A tyrosine on a helix of the spore protease YyaC, from Paenibacillaceae, marks one side of the site on this target, which also takes in a strand and several loops. The binder is a 65-residue minibinder.

Target sequence: MEDSAKWARVEKAGLQTFFEAVAAKFPAREEVVFLCIGSDRSTGDSLGPLAGSLLAEMGFPRVLGTLEHPCDSEQVGPILATLQEARCVVAIDACLGRAESTGLYLVRSGPLQPGQAIGQHLPPVGDYSVAAVVNTQGHKPYWIIQTTSLYRVLGMARTIADAAAAAWPGSEGPSAGTAGLMPGLPR

Starting binder: MPLTPEEFLELLESGALKKYSDEEFGFVPLSLLSYELSNAYRQAVDAGDDDAIDALEDATDAFFR

Co-folded model of the target and the binder:
């Protein structure tokens, strides 16, 4: 059975170290797909699309989920079906977590999967995962998601993109004109 | 496939959908919660089922406490 690594709680430097470990296995930006899950319909759920837009602007050729073309919960399944031959998928999603984790990142070498759910309606997502803790879980979670500080979410998305850029400094050379060679990629 | 309101309530109340996943870092990814919660609310609203709406709000509050 595949053994899932434990989650680690990290700040910016630790996030960069996490991405550097991935980059050690997949050193070219073209080898990694960033799957940035979320929507532009609330600040709390916008972390992924914001990070995705920033990653694309930095020249990462294989980014799924941007503000223009979000990989929301309805699209994640169809998009995963297009990635069956991808060698490395880094999933990025927002989460609600404990107060001491808010503003920090939970990372692991393994998928985003909430454990086995009744009916198994949500497949595992990604080979490596970043769960950005955008707010503290608590009363009225739907309201918490809707009213999470955009300033915090944008800052966290920038930290993700900056850490990735540092781990994959990249080449100024050409990426394929097909935006990472994946169907459905916006760029 | 989206869960019905009853299935989502059962998921929340049974403990099968754990605050993911590590005892050190209880958390819930929003991609999972947003999709299932939105669909369950939409179904209950479409059915005019005010009791289901109230139950969904109560169960999510308890889950996230």
């Amino acid at each position: 059975m595949e053994d899932s690594a434990k989650w680690a709680r990290v700040e910016k430097a630790g996030l960069q170290t996490f991405f550097e470990a991935v980059a050690a296995k997949f050193p070219a930006r073209e080898e990694v797909v960033f799957l940035c899950i979320g929507s532009d319909r609330s600040t709390g759920d916008s972390l992924g699309p914001l990070a995705g837009s920033l990653l694309a602007e930095m020249g990462f050729p294989r980014v799924l989920g941007t503000l223009e073309h979000p990989c929301d919960s309805e699209q994640v399944g169809p998009i995963l079906a297009t990635l069956q031959e991808a060698r490395c998928v880094v999933a990025i999603d927002a989460c609600l977590g404990r107060a001491e984790s808010t503003g920090l990142y939970l990372v692991r070498s393994g998928p985003l999967q909430p454990g086995q759910a009744i009916g198994q309606h949500l497949p595992p997502v990604g080979d490596y995962s970043v769960a950005a803790v955008v707010n503290t879980q608590g009363h009225k979670p739907y309201w918490i998601i809707q009213t999470t500080s955009l300033y915090r979410v944008l800052g966290m998305a920038r930290t993700i993109a900056d850490a990735a850029a540092a781990a994959w400094p990249g080449s100024e050379g050409p990426s394929a004109g097909t935006a990472g060679l994946m169907p459905g990629l916006p760029r | 496939m989206p869960l019905t309101p009853e299935e989502f309530l059962e998921l929340l109340e049974s403990g099968a959908l754990k605050k993911y996943s590590d005892e050190e870092f209880g958390f819930v990814p929003l991609s999972l919660l947003s999709y299932e919660l939105s669909n369950a609310y939409r179904q209950a609203v479409d059915a005019g089922d005010d009791d289901a709406i109230d139950a969904l709000e109560d169960a999510t509050d308890a889950f996230f406490r």

All structures and effects described here come from computational prediction, not measurement. Each candidate is compared with the reference, the best design so far. Substitutions and residues belong to the binder unless marked as the target's.

Q: Leu32 rests on target Pro114, and Asp61 hydrogen-bonds to target His139 and the target's Lys140 backbone. If L32V+D61E were made, would binding suffer?

A: Yes, predicted binding would suffer. No reliable pose emerges, so the shorter hydrophobe and longer acid cannot be judged separately.

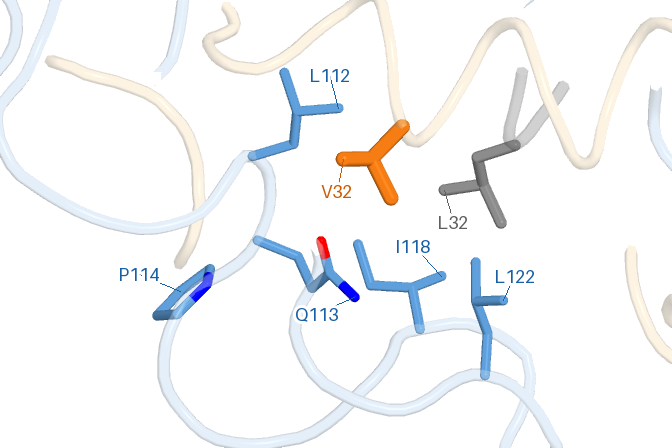
L32V beside target Pro114 and Ile118, with the old side chain gray, the new one orange and target residues blue. Here and below, any dashes link polar atoms that lie close in one sampled model; some don't hold up in repeat predictions, and the text doesn't count them.

Q: Glu10, in the first helix, makes no lasting target contact. What verdict would you give E10Y?

A: Unfavourable; predicted binding goes down. The binder's placement becomes uncertain, and contacts offer no explanation.

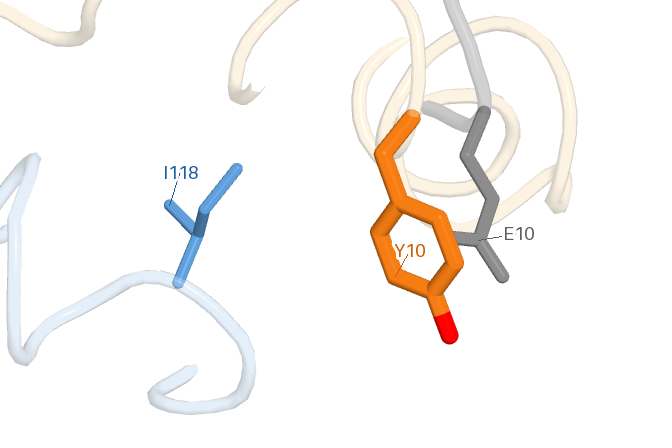
E10Y shown with target Ile118.

Q: Tyr35, in the second helix, lies against target Ser73 and Glu74. Does Y35E weaken the interaction?

A: No, the modelled interaction tightens, and this becomes the reference. Glu35 hydrogen-bonds to the side chain and backbone of target Ser73, which probably outweighs repulsion from target Asp45 and Asp72.

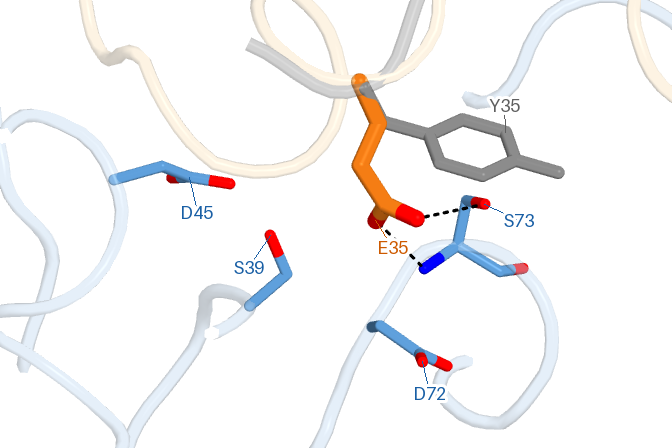
Y35E with target Asp45, Asp72 and Ser73, the old binder overlaid on the new pose.

Q: Leu32 now contacts target Asp72, Ser73, Val76 and Ala117; Asp61 meets target His139 and Lys140. Please excuse the basic question, but what does L32F+D61T do to affinity?

A: Raises it, by prediction, and both substitutions carry forward. Phe32 reaches target Val76, Pro114, Leu122 and Val125, while Thr61 keeps the hydrogen bond to target Lys140. Hydrophobic burial may help, though neither change is isolated.

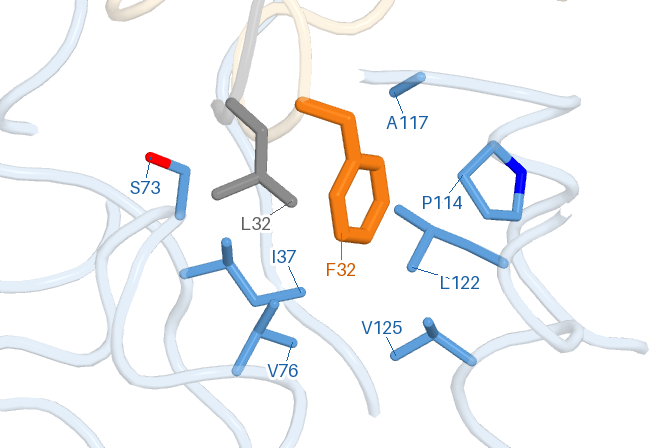
L32F among target Val76, Pro114, Leu122 and Val125.

Q: Phe32 occupies that hydrophobic patch, Glu36 touches target Ile118, and Ser38 touches target Tyr142. Would binding suffer with F32L+E36H+S38T?

A: No, predicted binding would actually improve, giving a new reference. The restored Leu32 forms a backbone hydrogen bond with target Pro114, His36 makes little contact, and Thr38 and Arg42 hydrogen-bond to target Gln146. These polar links may explain the gain; phenylalanine is apparently dispensable.

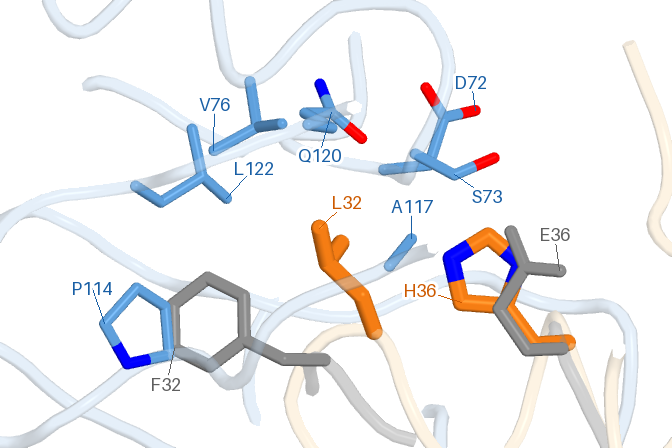
F32L+E36H with target Ser73, Val76, Pro114 and Ala117.

Q: Pro29, in the binder's strand, grazes target Asp93 to Cys95, Leu112 and Gln113. What is the verdict on P29V?

A: Unfavourable; computed binding drops sharply, with no dependable pose. Proline may shape the backbone so that its neighbours pair with the target's strand.

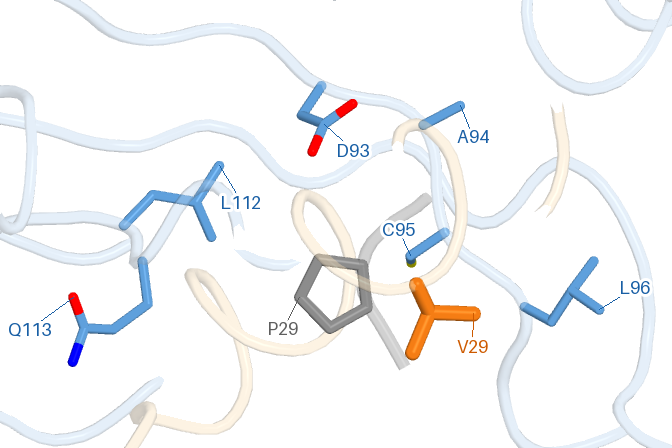
P29V overlaid on the earlier pose, with target Asp93, Cys95 and Leu112.

Q: Glu24 brushes target Arg9 and Arg98, while Phe27 nestles among target Trp7, Cys95, Leu106 and Ala131. Does E24Q+F27Y weaken the interaction?

A: Yes, it greatly weakens the predicted interaction. The Gln24 backbone hydrogen-bonds to target Arg98, and Tyr27 bonds to target Trp7 but leaves target Ala131. This nonpolar pocket may dislike a hydroxyl, though E24Q could contribute.

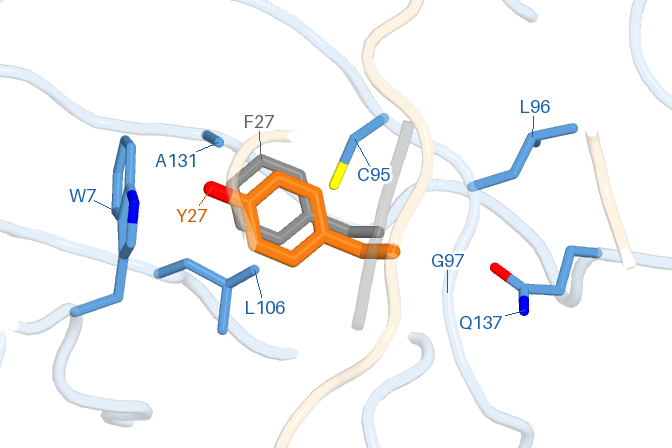
F27Y among target Trp7, Cys95, Leu106 and Ala131.

Q: Ala16 lightly touches target Gln116, and His36 skims target Ser73 and Ala117. What does A16S+H36F do to affinity?

A: Reduces it steeply in the model. Ser16 stays peripheral and Phe36 settles against target Ser73 and Ile118, but Thr38 loses its bond to target Gln146. The larger ring might nudge the second helix.

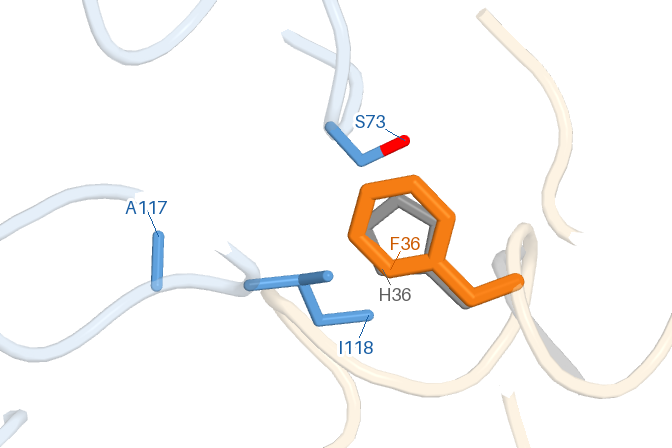
H36F beside target Ser73, Ala117 and Ile118.

Q: Leu37 leans on target Tyr142. If L37D were made, would binding suffer?

A: Yes, predicted binding would suffer badly, and no convincing pose remains. A short, charged side chain is probably a poor cover for that aromatic ring.

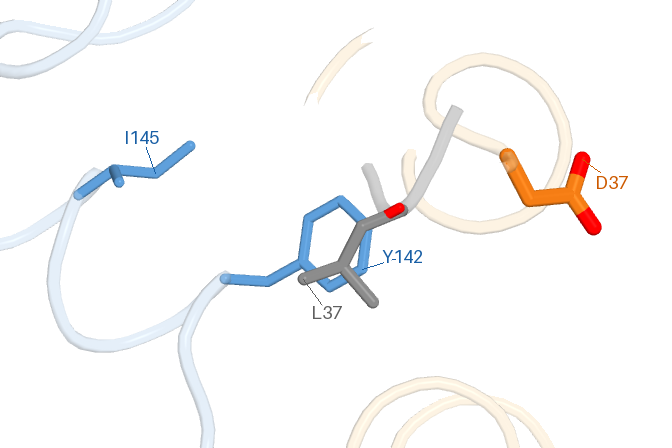
L37D with target Tyr142 and Ile145.

Q: Phe25 contacts target Trp7, Arg9 and Leu106, and Leu37 contacts target Tyr142. How would you judge F25D+L37F?

A: Unfavourable; expected binding falls a long way. Asp25 forms salt bridges with target Arg9 and Arg98, and Phe37 covers target Pro141, Tyr142 and Ile145. However, the pose shifts and Phe27 leaves target Trp7 and Ala131, suggesting that the new contacts cannot replace the aromatic cluster.

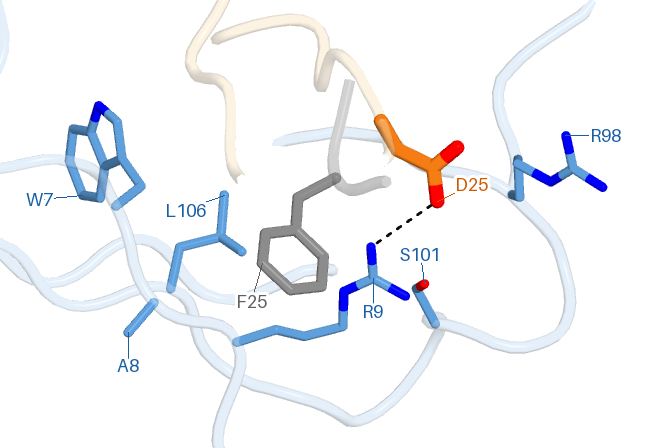
F25D with target Trp7, Arg9, Arg98 and Leu106.

Q: Pro29 grazes the target's strand and nearby loop; Tyr41 lies on target Tyr142 and Trp143, hydrogen-bonding to the latter. Does P29A+Y41F weaken the interaction?

A: Yes, the modelled interaction is much weaker. Ala29 only skims the strand, and Phe41 retains just target Tyr142. Lost proline rigidity, the missing hydroxyl or both could be responsible.

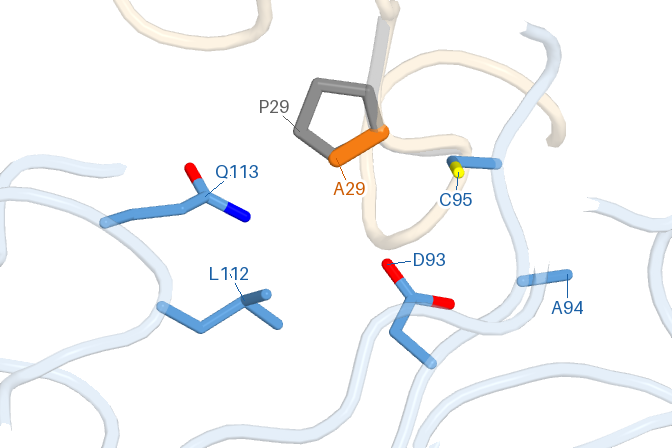
P29A beside target Asp93, Ala94 and Cys95.

Q: Glu10 has no steady partner, Leu30 contacts target Ala94, Cys95 and Ile145, and Leu32 contacts target Asp72, Ser73, Val76 and Pro114. What does E10R+L30Q+L32I do to affinity?

A: Reduces predicted affinity severely. Arg10 stays unengaged, Gln30 trades target Ile145 for target Leu96, and Ile32 lacks the bond to target Pro114. Val28 also loses its backbone bond to target Leu96, so disturbed strand pairing is a plausible cause.

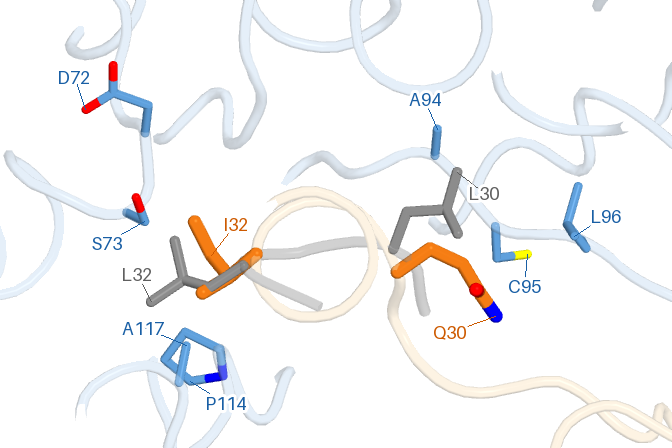
L30Q+L32I with target Ser73, Ala94, Leu96 and Pro114.

Q: Leu11 touches target Gln116, and Thr61, in the third helix, hydrogen-bonds to the target's Lys140 backbone. Would L11H+T61Y make binding suffer?

A: Yes, computed binding would suffer heavily. His11 meets target Ile118, while Tyr61 lies on target Gly138 and His139 without that hydrogen bond. Glu57's salt bridge to target Lys140 also disappears. Tyrosine may be too bulky here, although L11H is not cleared.

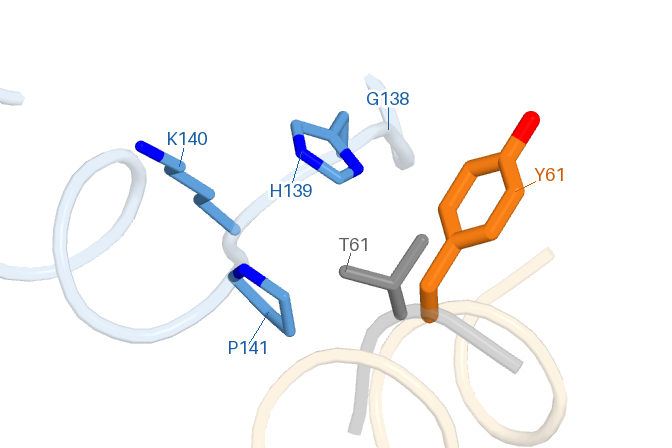
T61Y beside target Gly138, His139 and Lys140.

Q: Tyr20, in a loop, rests against target Trp7. What verdict does Y20G get?

A: Unfavourable; predicted binding declines. Gly20 holds no stable contact, so the likely cost is lost aromatic packing, perhaps with a looser loop.

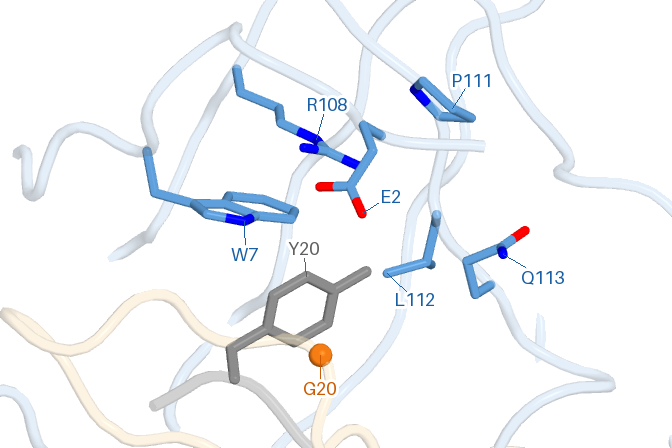
Y20G with target Trp7, Arg108 and Gln113.

Q: Ser31 hydrogen-bonds to target Asp93 and Pro114, and Glu57 forms a salt bridge with target Lys140. Does S31G+E57D weaken the interaction?

A: No, the predicted interaction tightens, and this candidate becomes the reference. Gly31 keeps only a backbone bond to target Asp93, and Asp57 touches target Lys140 without the bridge. These contacts do not explain the gain; glycine might ease backbone strain, but it is not tested alone.

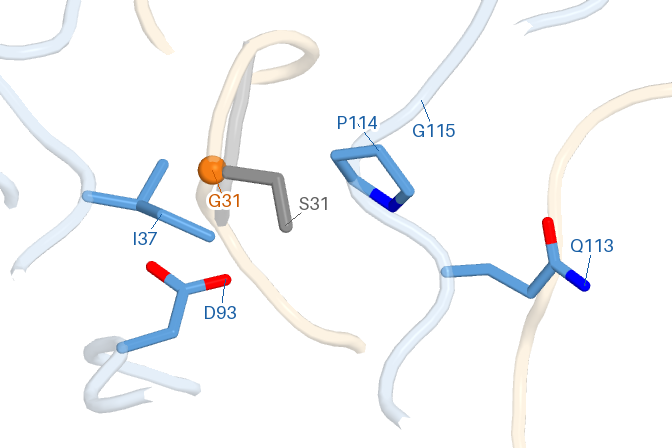
S31G with target Ile37, Asp93 and Pro114.

Q: Lys18, in a loop, lies against target Gln113. A basic question again: what does K18E do to affinity?

A: Reduces it, as modelled. Glu18 touches the same residue, so contacts leave this unexplained, though the reversed charge may matter.

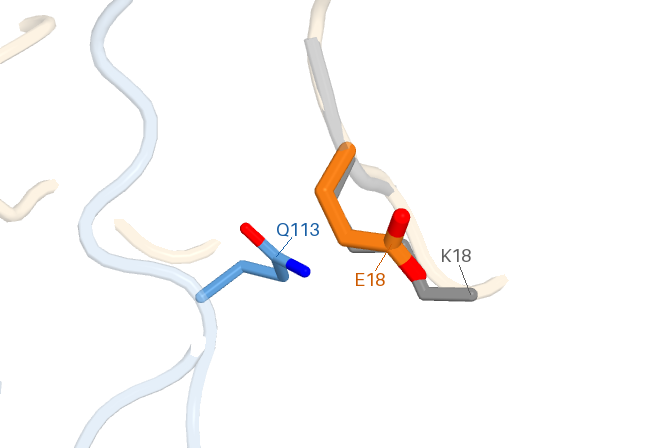
K18E beside target Gln113.

Q: Lys18 touches target Gln113, and Pro29 now rests on target Leu112. If K18E+P29V were made, would binding suffer?

A: Yes, predicted binding would suffer greatly. Glu18 disengages, Val29 makes only glancing contacts, and Leu32 loses its bond to target Pro114. The loss exceeds that of K18E alone, again suggesting that proline organises this segment.

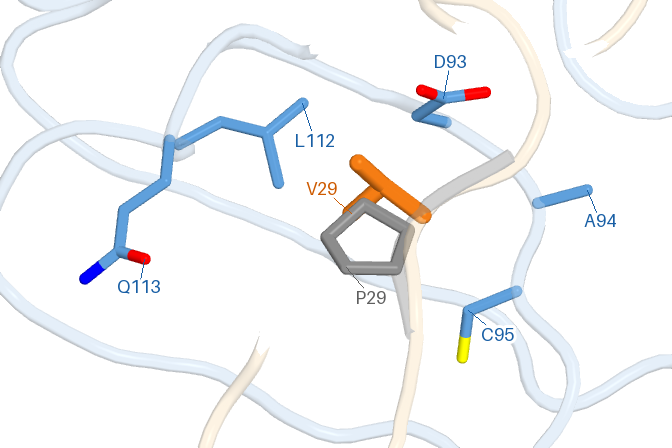
P29V with target Asp93, Ala94, Cys95 and Leu112.

Q: Leu37 and Tyr41 both press on target Tyr142. What verdict would you give L37M+Y41F?

A: Neutral; predicted binding is about flat, and the reference stays. Both new residues retain target Tyr142, and Phe41 adds target Trp143, so hydrophobic cover seems sufficient. This hints that P29A drives the loss in P29A+Y41F, although the reference differs.

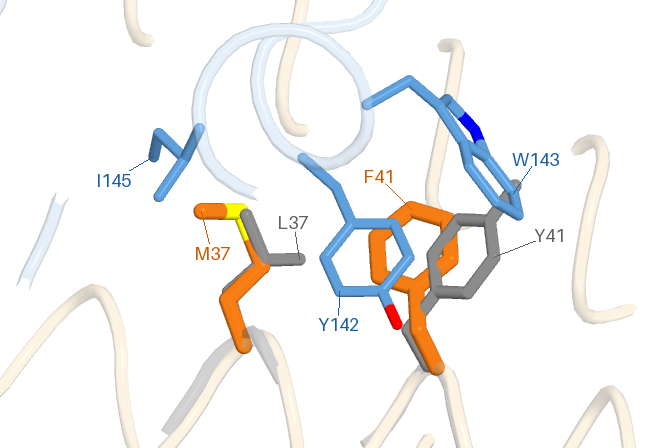
L37M+Y41F with target Tyr142, Trp143 and Ile145.

The best design is the candidate from S31G+E57D. It carries S31G+Y35E+E36H+S38T+E57D+D61T relative to the start and is predicted to bind far better, with a confidently modelled interface.

Final binder: MPLTPEEFLELLESGALKKYSDEEFGFVPLGLLSEHLTNAYRQAVDAGDDDAIDALDDATTAFFR

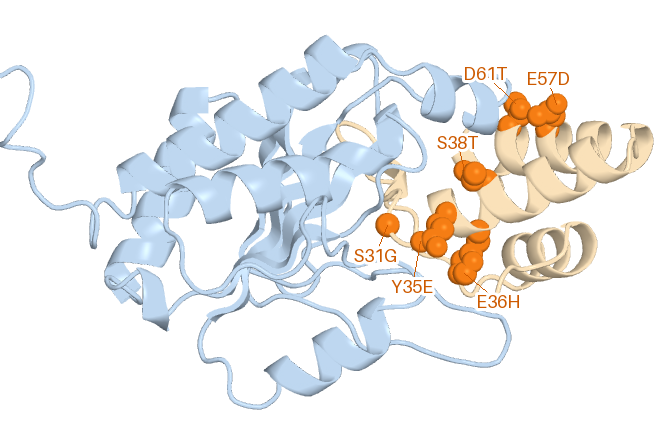
The final complex, with the target pale blue, the binder pale orange and side chains that differ from the start as orange spheres.

For this target, the predictions favour a short segment whose Val28 and Leu30 backbones pair with target Leu96 and Ala94, with proline at 29 and leucine at 32. They favour aromatic rings at 20, 25 and 27 around target Trp7, and hydrophobic side chains at 37 and 41 against target Tyr142. Glutamate at 35 suits target Ser73. Threonines at 38 and 61 hydrogen-bond to target Gln146 and Lys140, though these, like Gly31, are supported only in combination with other substitutions.

The predictions argue against replacing Pro29, putting an acid at 18 or 37, removing the ring at 20, or placing tyrosine at 10. Less certainly, because the changes come in groups, they disfavour more polar side chains at 25, 27 and 30, and larger rings at 36 and 61, even where these add new contacts.